Designing a minibinder against a GNAT family acetyltransferase from Parvibaculaceae

Target sequence: MQLETDRLLLRQFRADDIDAYAEMVADDEAMRFVGGVGTKADAWRRMAKWAGQWVLRGYGEFAVEEKVTGRFVGLCGPYYPIDWPQAELGWQIARPSWGQGYAPEAARACARWMFEDLGMPRIISMIDPQNAASIRVAEKLGERVDGKFVSKGSGLLIYAMSRDEFVST

Starting binder: MTREEMIDELIRIAEKRESFRFFVNAGMGRPFDAWDESSPPLLRKYLEEMPDDDLKENYEFWKN

Backbone model:
């Protein structure tokens, strides 16, 4: 299963993504809001988690590849741990690839797929209140704040969008 | 509304609304679906340590 945008290929993870993904996981600025920095062994375990969701649920996170270079630039897609109230749409772009609009480009393709092919009536994104960059991506996607709990420098926002709201954008 | 009244109301909301429990658990660093008889006292302690502005913002969002 793959998705394609003007500049990006959203594909399944491959074992040889590990070196690029480990560089991302080792970057404390990139990982600040998404599980923290880790070793290459941590990156492998996280990558196995992303791939494993596909086996258990039939959908999951995509590896995001830049088409013109073939480089791994991040991940994007649905994520649904067993203890969460519903699936979220998430994105993580490697820091060298920030500032090019890749997160919203990937997220819009994933949102369309989740609404149209997976038949989800609604999507959410869980975002730390301090993560201004991800808040901007959610807003560009058309999501709106649907829940919050904040405490100085931490907490949780839920941004959400219904299928009807998405079709209207 | 006093600080204590806002805390009492937020705890009452958490006792009734699973959707709010998810958020308070996230803020406290607990599993998202955790809730048992120990949860209200833990939440009260957490809210008592919260800055006034944050407490009011959470209350205003969830009071309805």
């Amino acid at each position: 299963m793959q998705l394609e945008t003007d500049r990006l290929l959203l594909r399944q993870f491959r074992a040889d993504d590990i070196d690029a993904y480990a560089e991302m996981v080792a970057d404390d600025e990139a990982m600040r809001f998404v599980g923290g920095v880790g070793t290459k062994a941590d990156a492998w375990r996280r990558m196995a988690k992303w791939a494993g969701q596909w086996v258990l649920r039939g959908y999951g996170e995509f590896a995001v590849e830049e088409k013109v270079t073939g480089r791994f630039v991040g991940l994007c897609g649905p994520y649904y741990p067993i203890d969460w109230p519903q699936a979220e749409l998430g994105w993580q772009i490697a820091r060298p690839s920030w500032g090019q609009g890749y997160a919203p480009e990937a997220a819009r393709a994933c949102a369309r797929w989740m609404f149209e092919d997976l038949g989800m009536p609604r999507i959410i994104s869980m975002i730390d209140p301090q993560n201004a960059a991800s808040i901007r991506v959610a807003e560009k996607l058309g999501e709106r704040v649907d829940g919050k709990f904040v405490s100085k420098g931490s907490g949780l926002l839920i941004y959400a969008m219904s299928r009807d709201e998405f079709v209207s954008t | 509304m006093t600080r204590e009244e806002m805390i009492d109301e937020l705890i009452r909301i958490a006792e009734k609304r699973e959707s709010f429990r998810f958020f308070v658990n996230a803020g406290m660093g607990r599993p998202f679906d955790a809730w048992d008889e120990s949860s209200p006292p833990l939440l009260r302690k957490y809210l008592e340590e919260m800055p006034d502005d944050d407490l009011k913002e959470n209350y205003e969002f969830w009071k309805n």

All structures and effects on binding here are computed, not measured, and reflect how a structure predictor judges each interface.

1. N58L, in the binder's fourth helix, is predicted to bind more weakly than the starting design. Neither sequence docks convincingly, so contacts cannot explain the difference. The start remains the current lead.

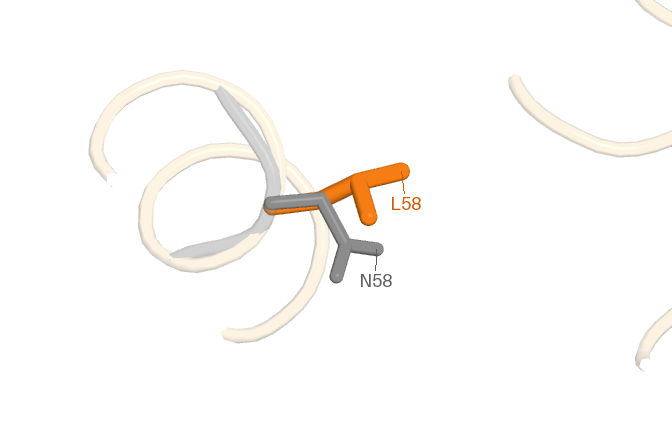
N58L with the old binder overlaid on the new pose and no target residue near enough to draw; close-ups show old side chains gray, new ones orange and target residues blue. Throughout, dashed lines are the polar contacts of just the one model drawn; the discussion ignores those that don't recur across predictions.

2. F23P, in the second helix, is expected to enhance affinity greatly. A credible complex appears, with Pro23 against the target's Ile158. Proline's compact ring may fit where phenylalanine cannot, or its restricted backbone may reshape the helix. This mutant becomes the current lead.

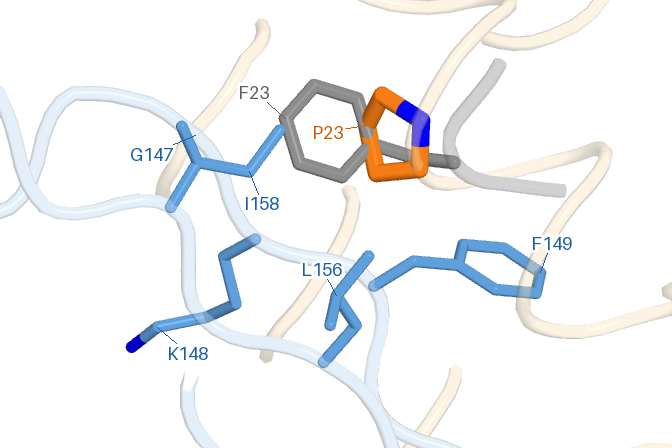
F23P near target Lys148, Phe149, Leu156 and Ile158.

3. V24A+G27Y is predicted to bind more tightly, and both changes are kept. Ala24 preserves valine's contact with target Phe149. Where Gly27 only grazes that ring, Tyr27 packs against target Phe149, Ser151 and Gly155 and hydrogen-bonds to Ser154 and the Gly155 backbone. Binder Arg17 and Ser19 also gain bonds to target Asp146, while binder Asn58 and Phe61 each lose a contact. Tyrosine's ring and hydroxyl plausibly suit this partly polar patch, but neither change is tested alone.

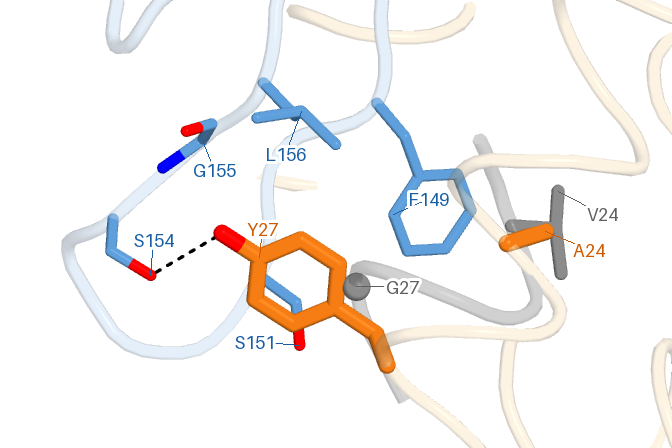
V24A+G27Y near target Phe149, Ser151, Ser154 and Gly155.

4. Y46F+E57R is expected to reduce affinity sharply, and no reliable pose remains. In the current lead, Tyr46 of the third helix packs on target Phe149 and Ser151 and hydrogen-bonds to the serine, while Glu57 of the fourth forms a salt bridge with target Lys148. Phenylalanine lacks the hydroxyl, and arginine brings a positive charge toward the lysine. Either could be responsible.

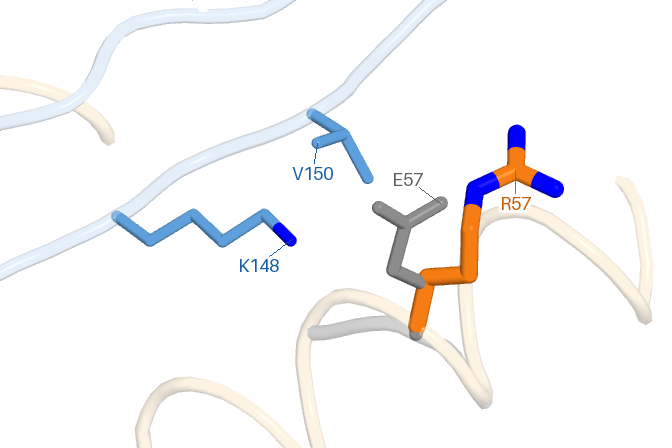
E57R overlaid on the earlier pose, near target Lys148 and Val150.

5. For F20P+E57W, predicted binding is much weaker. The model cannot place the binder with confidence. Phe20 normally rests on target Phe149, and proline removes its aromatic ring and may strain the second helix. Tryptophan at 57, like arginine, cannot supply the negative charge that pairs with target Lys148.

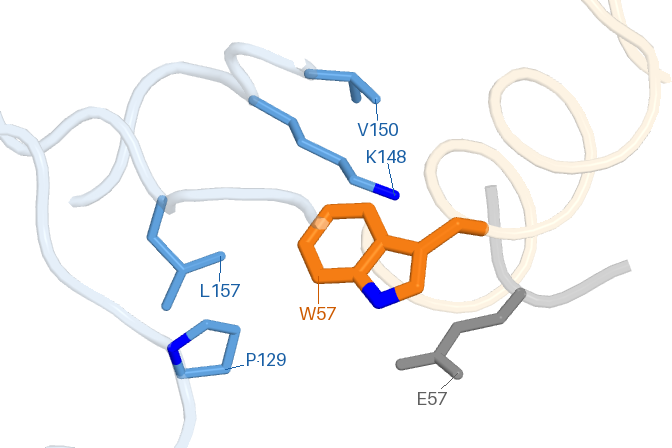
E57W near target Lys148 and Val150.

6. D54H is predicted to bind far more weakly, with no dependable docking. Asp54, in the fourth helix, hydrogen-bonds to the backbone of target Lys152 in the current lead. A short carboxylate is a good acceptor for a backbone NH, and the bulkier, mostly neutral histidine probably cannot reproduce that geometry.

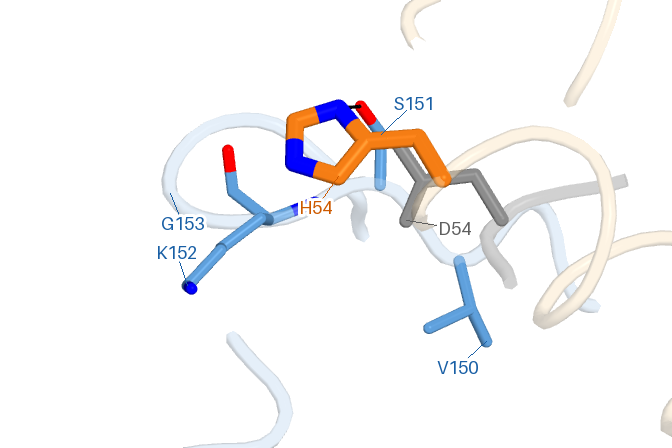
D54H near target Val150, Ser151, Lys152 and Gly153.

7. F22L+F32K is expected to enhance affinity and becomes the current lead. Phe22, in the second helix, touches target Trp84, Pro85, Ile124, Met126 and Ile158, whereas Leu22 keeps only Pro85 and Met126. In the following loop, Lys32 retains contact with target Trp84, reaches Met126 and pairs backbone to backbone with Asp83. Binder Ser19 gains a hydrogen bond to target Arg122, and binder Asp33 no longer has an unfavorable charge contact with Asp83. Shedding two bulky rings may let the binder settle better, though their separate effects are unknown.

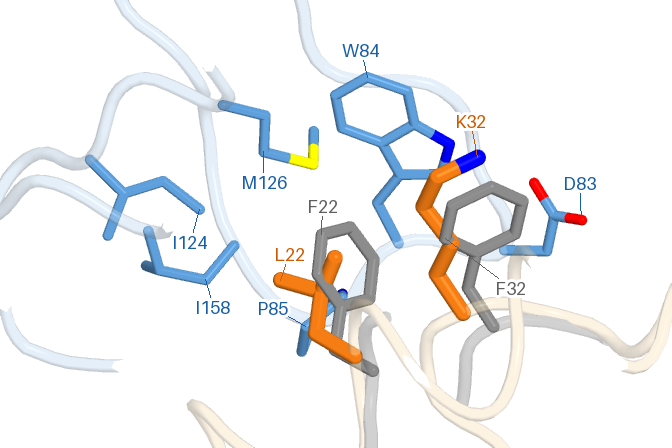
F22L+F32K near target Asp83, Trp84, Pro85 and Met126.

8. With A24M+F61M, affinity is expected to fall steeply. The pose becomes uncertain. Ala24 sits against target Phe149, where methionine may be too long. Phe61, in the fourth helix, covers target Val145, Gly147 and Lys148, and a flexible chain may replace its flat ring poorly over the exposed backbone at glycine.

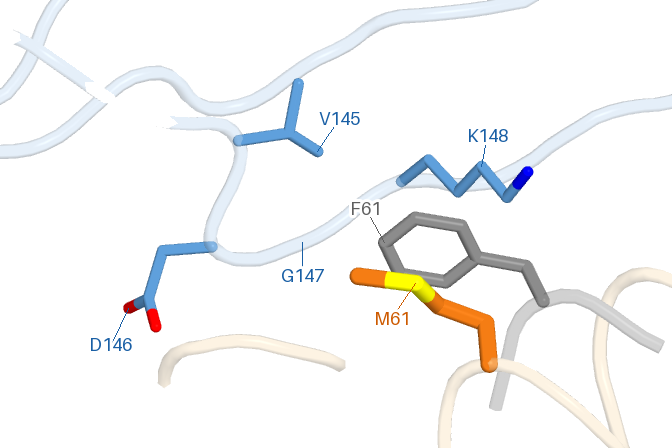
F61M near target Val145, Gly147 and Lys148.

9. Y46D+F61Q is predicted to bind much more weakly and yields no trustworthy complex. Two aromatic rings give way to polar groups. Aspartate is probably too short to replace Tyr46 against target Phe149 and Ser151, and glutamine offers less nonpolar surface than Phe61 to the strand around target Gly147.

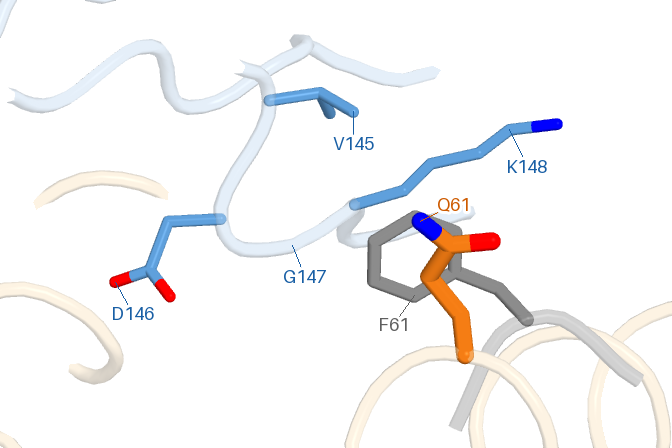
F61Q near target Val145, Gly147 and Lys148.

10. A large drop in affinity is predicted for A24G+Y46A. Docking is again unreliable. Both changes trim side chains that touch target Phe149, alanine cannot make tyrosine's hydrogen bond to target Ser151, and glycine may loosen the second helix. Tyr46 looks important, although each of its replacements comes with another change.

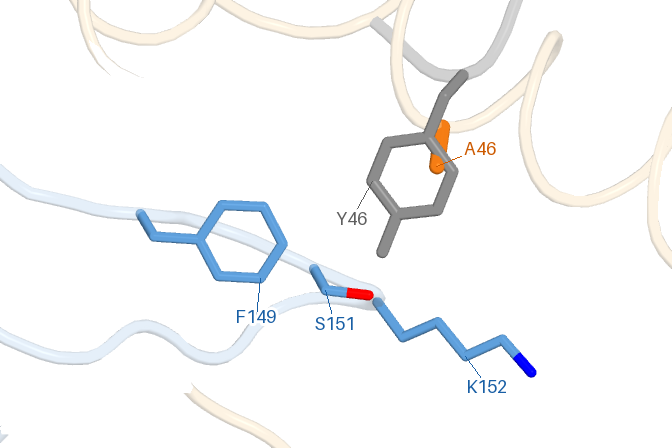
Y46A near target Phe149, Ser151 and Lys152.

11. L22A+Y27Q is expected to reduce affinity greatly. The binder still docks, but Ala22 loses target Met126 and hardly reaches Pro85. Gln27 keeps contact with target Phe149 and Gly155 and the hydrogen bond to Ser154, yet gives up Ser151 and the bond to the Gly155 backbone. Binder Ser19 also releases target Arg122. Thinner packing at both positions is a likely cause.

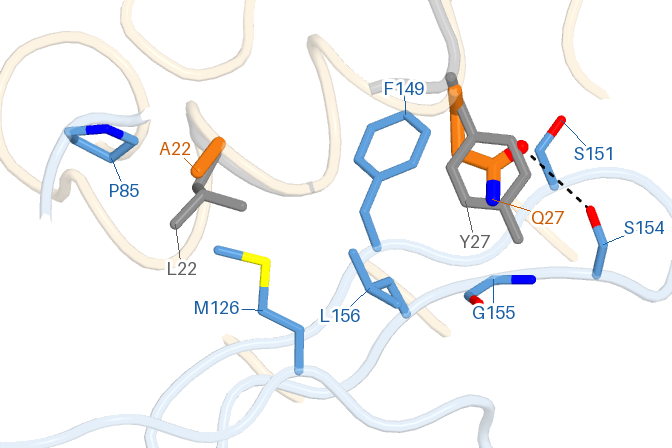
L22A+Y27Q near target Pro85, Met126, Phe149 and Ser154.

12. E18Q is predicted to bind far more weakly, leaving no convincing pose. Glu18, early in the second helix, packs on target Pro85 and hydrogen-bonds to Gln86. Glutamine is nearly the same size, which suggests that the negative charge or the second accepting oxygen matters, perhaps because target Arg122 lies nearby.

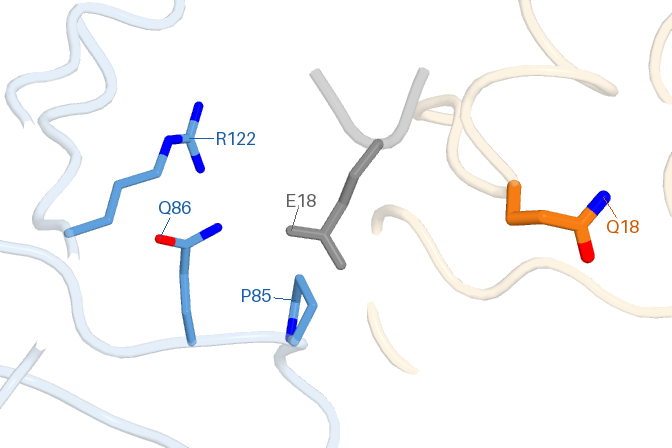
E18Q overlaid on the earlier pose, near target Pro85, Gln86 and Arg122.

13. S19R+A24I brings a large predicted loss of affinity. Little Ser19 hydrogen-bonds to both target Arg122 and Asp146. Arginine forms a salt bridge with Asp146 but puts its positive charge beside Arg122, while Ile24 still touches target Phe149. Binder Arg17 loses its bonds to Asp146, and binder Glu18 its packing on target Pro85. The larger side chains may displace the helix, at a cost the new salt bridge does not repay.

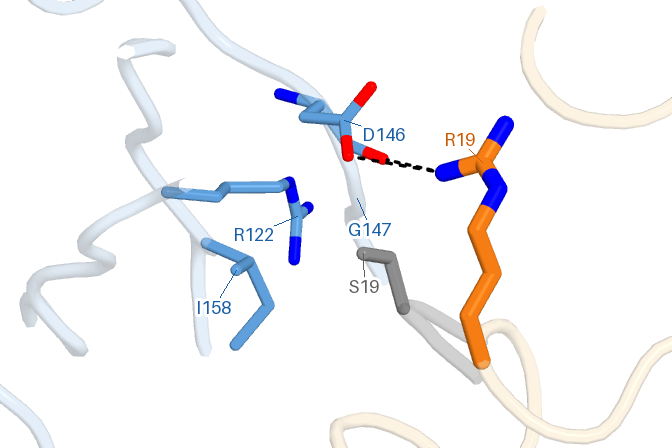
S19R near target Arg122, Asp146 and Ile158.

14. M50L is predicted to leave binding about the same. In the loop between the third and fourth helices, Met50 touches target Phe149, whereas Leu50 touches Ser151. The position seems to tolerate either hydrophobic side chain. The current lead keeps methionine.

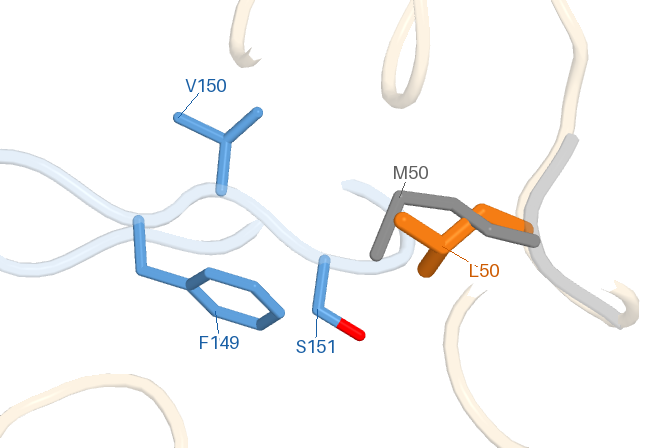
M50L near target Phe149, Val150 and Ser151.

15. F20W+P31R is expected to bind much more weakly. Trp20 still packs on target Phe149, but Arg31 only brushes target Asp83, against which Pro31 rests, and forms no salt bridge. Binder Arg17 and Glu18 lose the same contacts as in mutant 13. Either the larger ring or a loop no longer stiffened by proline could shift the binder.

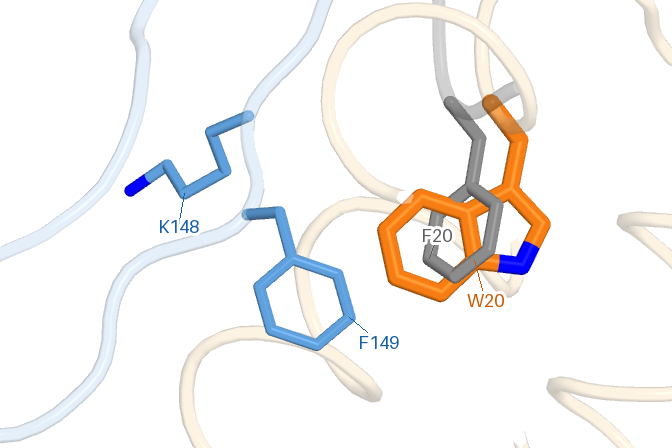
F20W near target Lys148 and Phe149.

16. A24I+D33E is expected to reduce affinity markedly. Ile24 stays on target Phe149. The loop residue Asp33 pairs its backbone with target Asp83 and packs on Asp83, Trp84 and Pro85, but the longer Glu33 loses all this and sets its negative charge near Asp83. The Arg17 and Glu18 contacts slip again, so the harm may extend beyond local repulsion.

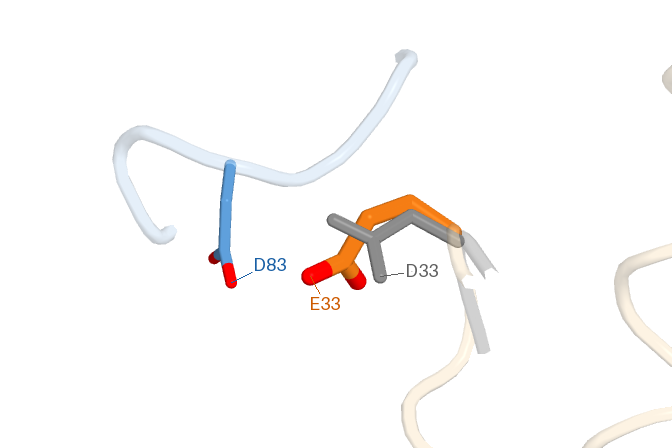
D33E near target Asp83, with the old binder overlaid on the new pose.

17. Predicted binding is far weaker for N58T. No secure pose survives. In the current lead, Asn58 packs on target Phe149 and hydrogen-bonds to the backbone of Val150. Its amide probably suits this exposed strand edge, which shorter, branched threonine may not reach. The leucine of mutant 1 also lacks an amide, though that design has no defined interface to compare.

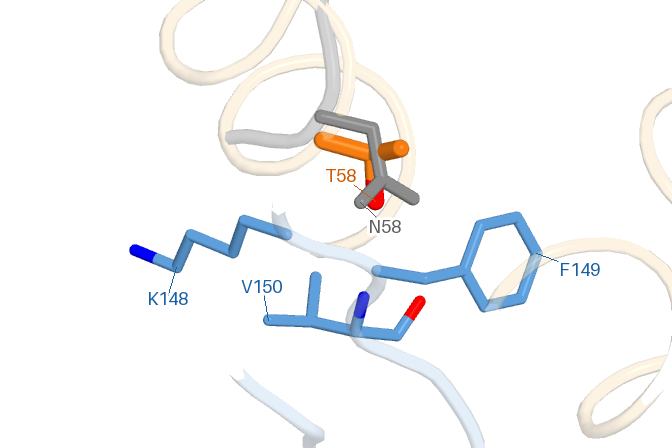
N58T overlaid on the earlier pose, near target Lys148, Phe149 and Val150.

18. A24V+K32V is predicted to bind much more weakly. Val24 still meets target Phe149, while Val32 keeps target Trp84 but loses Met126 and the backbone pairing with Asp83. Binder Arg17 and Glu18 lose their contacts with target Asp146 and Pro85. This recurring shift may reflect crowding at position 24, but mutant 15 shows it with alanine intact, so the cause is unsettled.

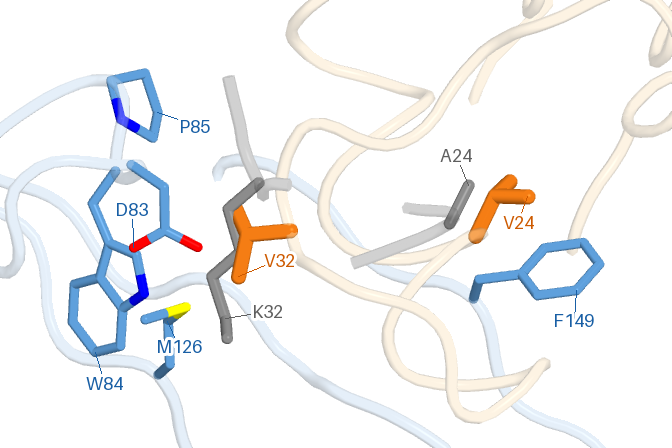
A24V+K32V near target Asp83, Trp84, Met126 and Phe149.

The best design is mutant 7, which carries F22L+F23P+V24A+G27Y+F32K. It docks with confidence and is predicted to bind far more tightly than the start.

Final binder: MTREEMIDELIRIAEKRESFRLPANAYMGRPKDAWDESSPPLLRKYLEEMPDDDLKENYEFWKN

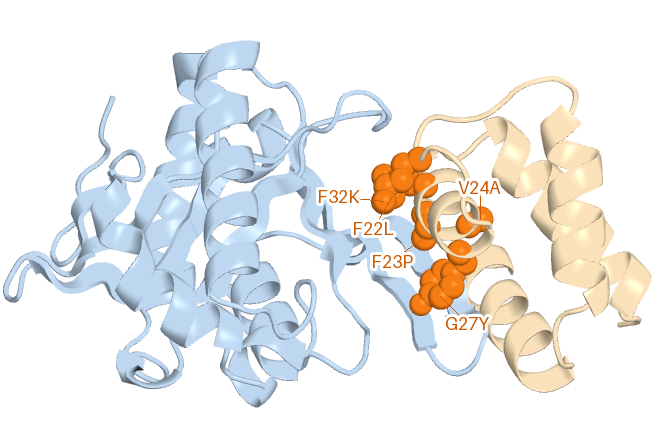
The final complex, with the target pale blue, the binder pale orange and side chains that differ from the start as orange spheres.

The predictions favor a binder that surrounds target Phe149 with nonpolar surface, here from Phe20, Pro23, Ala24, Tyr27, Tyr46, Leu47 and Met50. Proline at 23 gives the clearest single gain. Alanine appears to suit 24, tyrosines at 27 and 46 combine packing with hydrogen bonds, and 50 also accepts leucine. Along the same target strand, the favored binder offers a flat ring at 61, an acid at 57 for Lys148 and an amide at 58 for the Val150 backbone, with aspartate at 54 beside Val150.

Toward the target's loop from Asp83 to Gln86, the predictions favor binder Glu18, a medium-sized hydrophobe at 22, and Pro31, Lys32 and Asp33, the last two pairing with the Asp83 backbone. Binder Arg17 and a small hydroxyl side chain at 19 engage target Asp146. The predictions argue against extra bulk at 19, 20 or 24, removing the interface's aromatic rings at 20, 27, 46 or 61, and bringing like charges together, although these lessons come from paired changes. Single changes give firmer warnings: even modest replacements of Glu18, Asp54 or Asn58 are expected to reduce affinity greatly.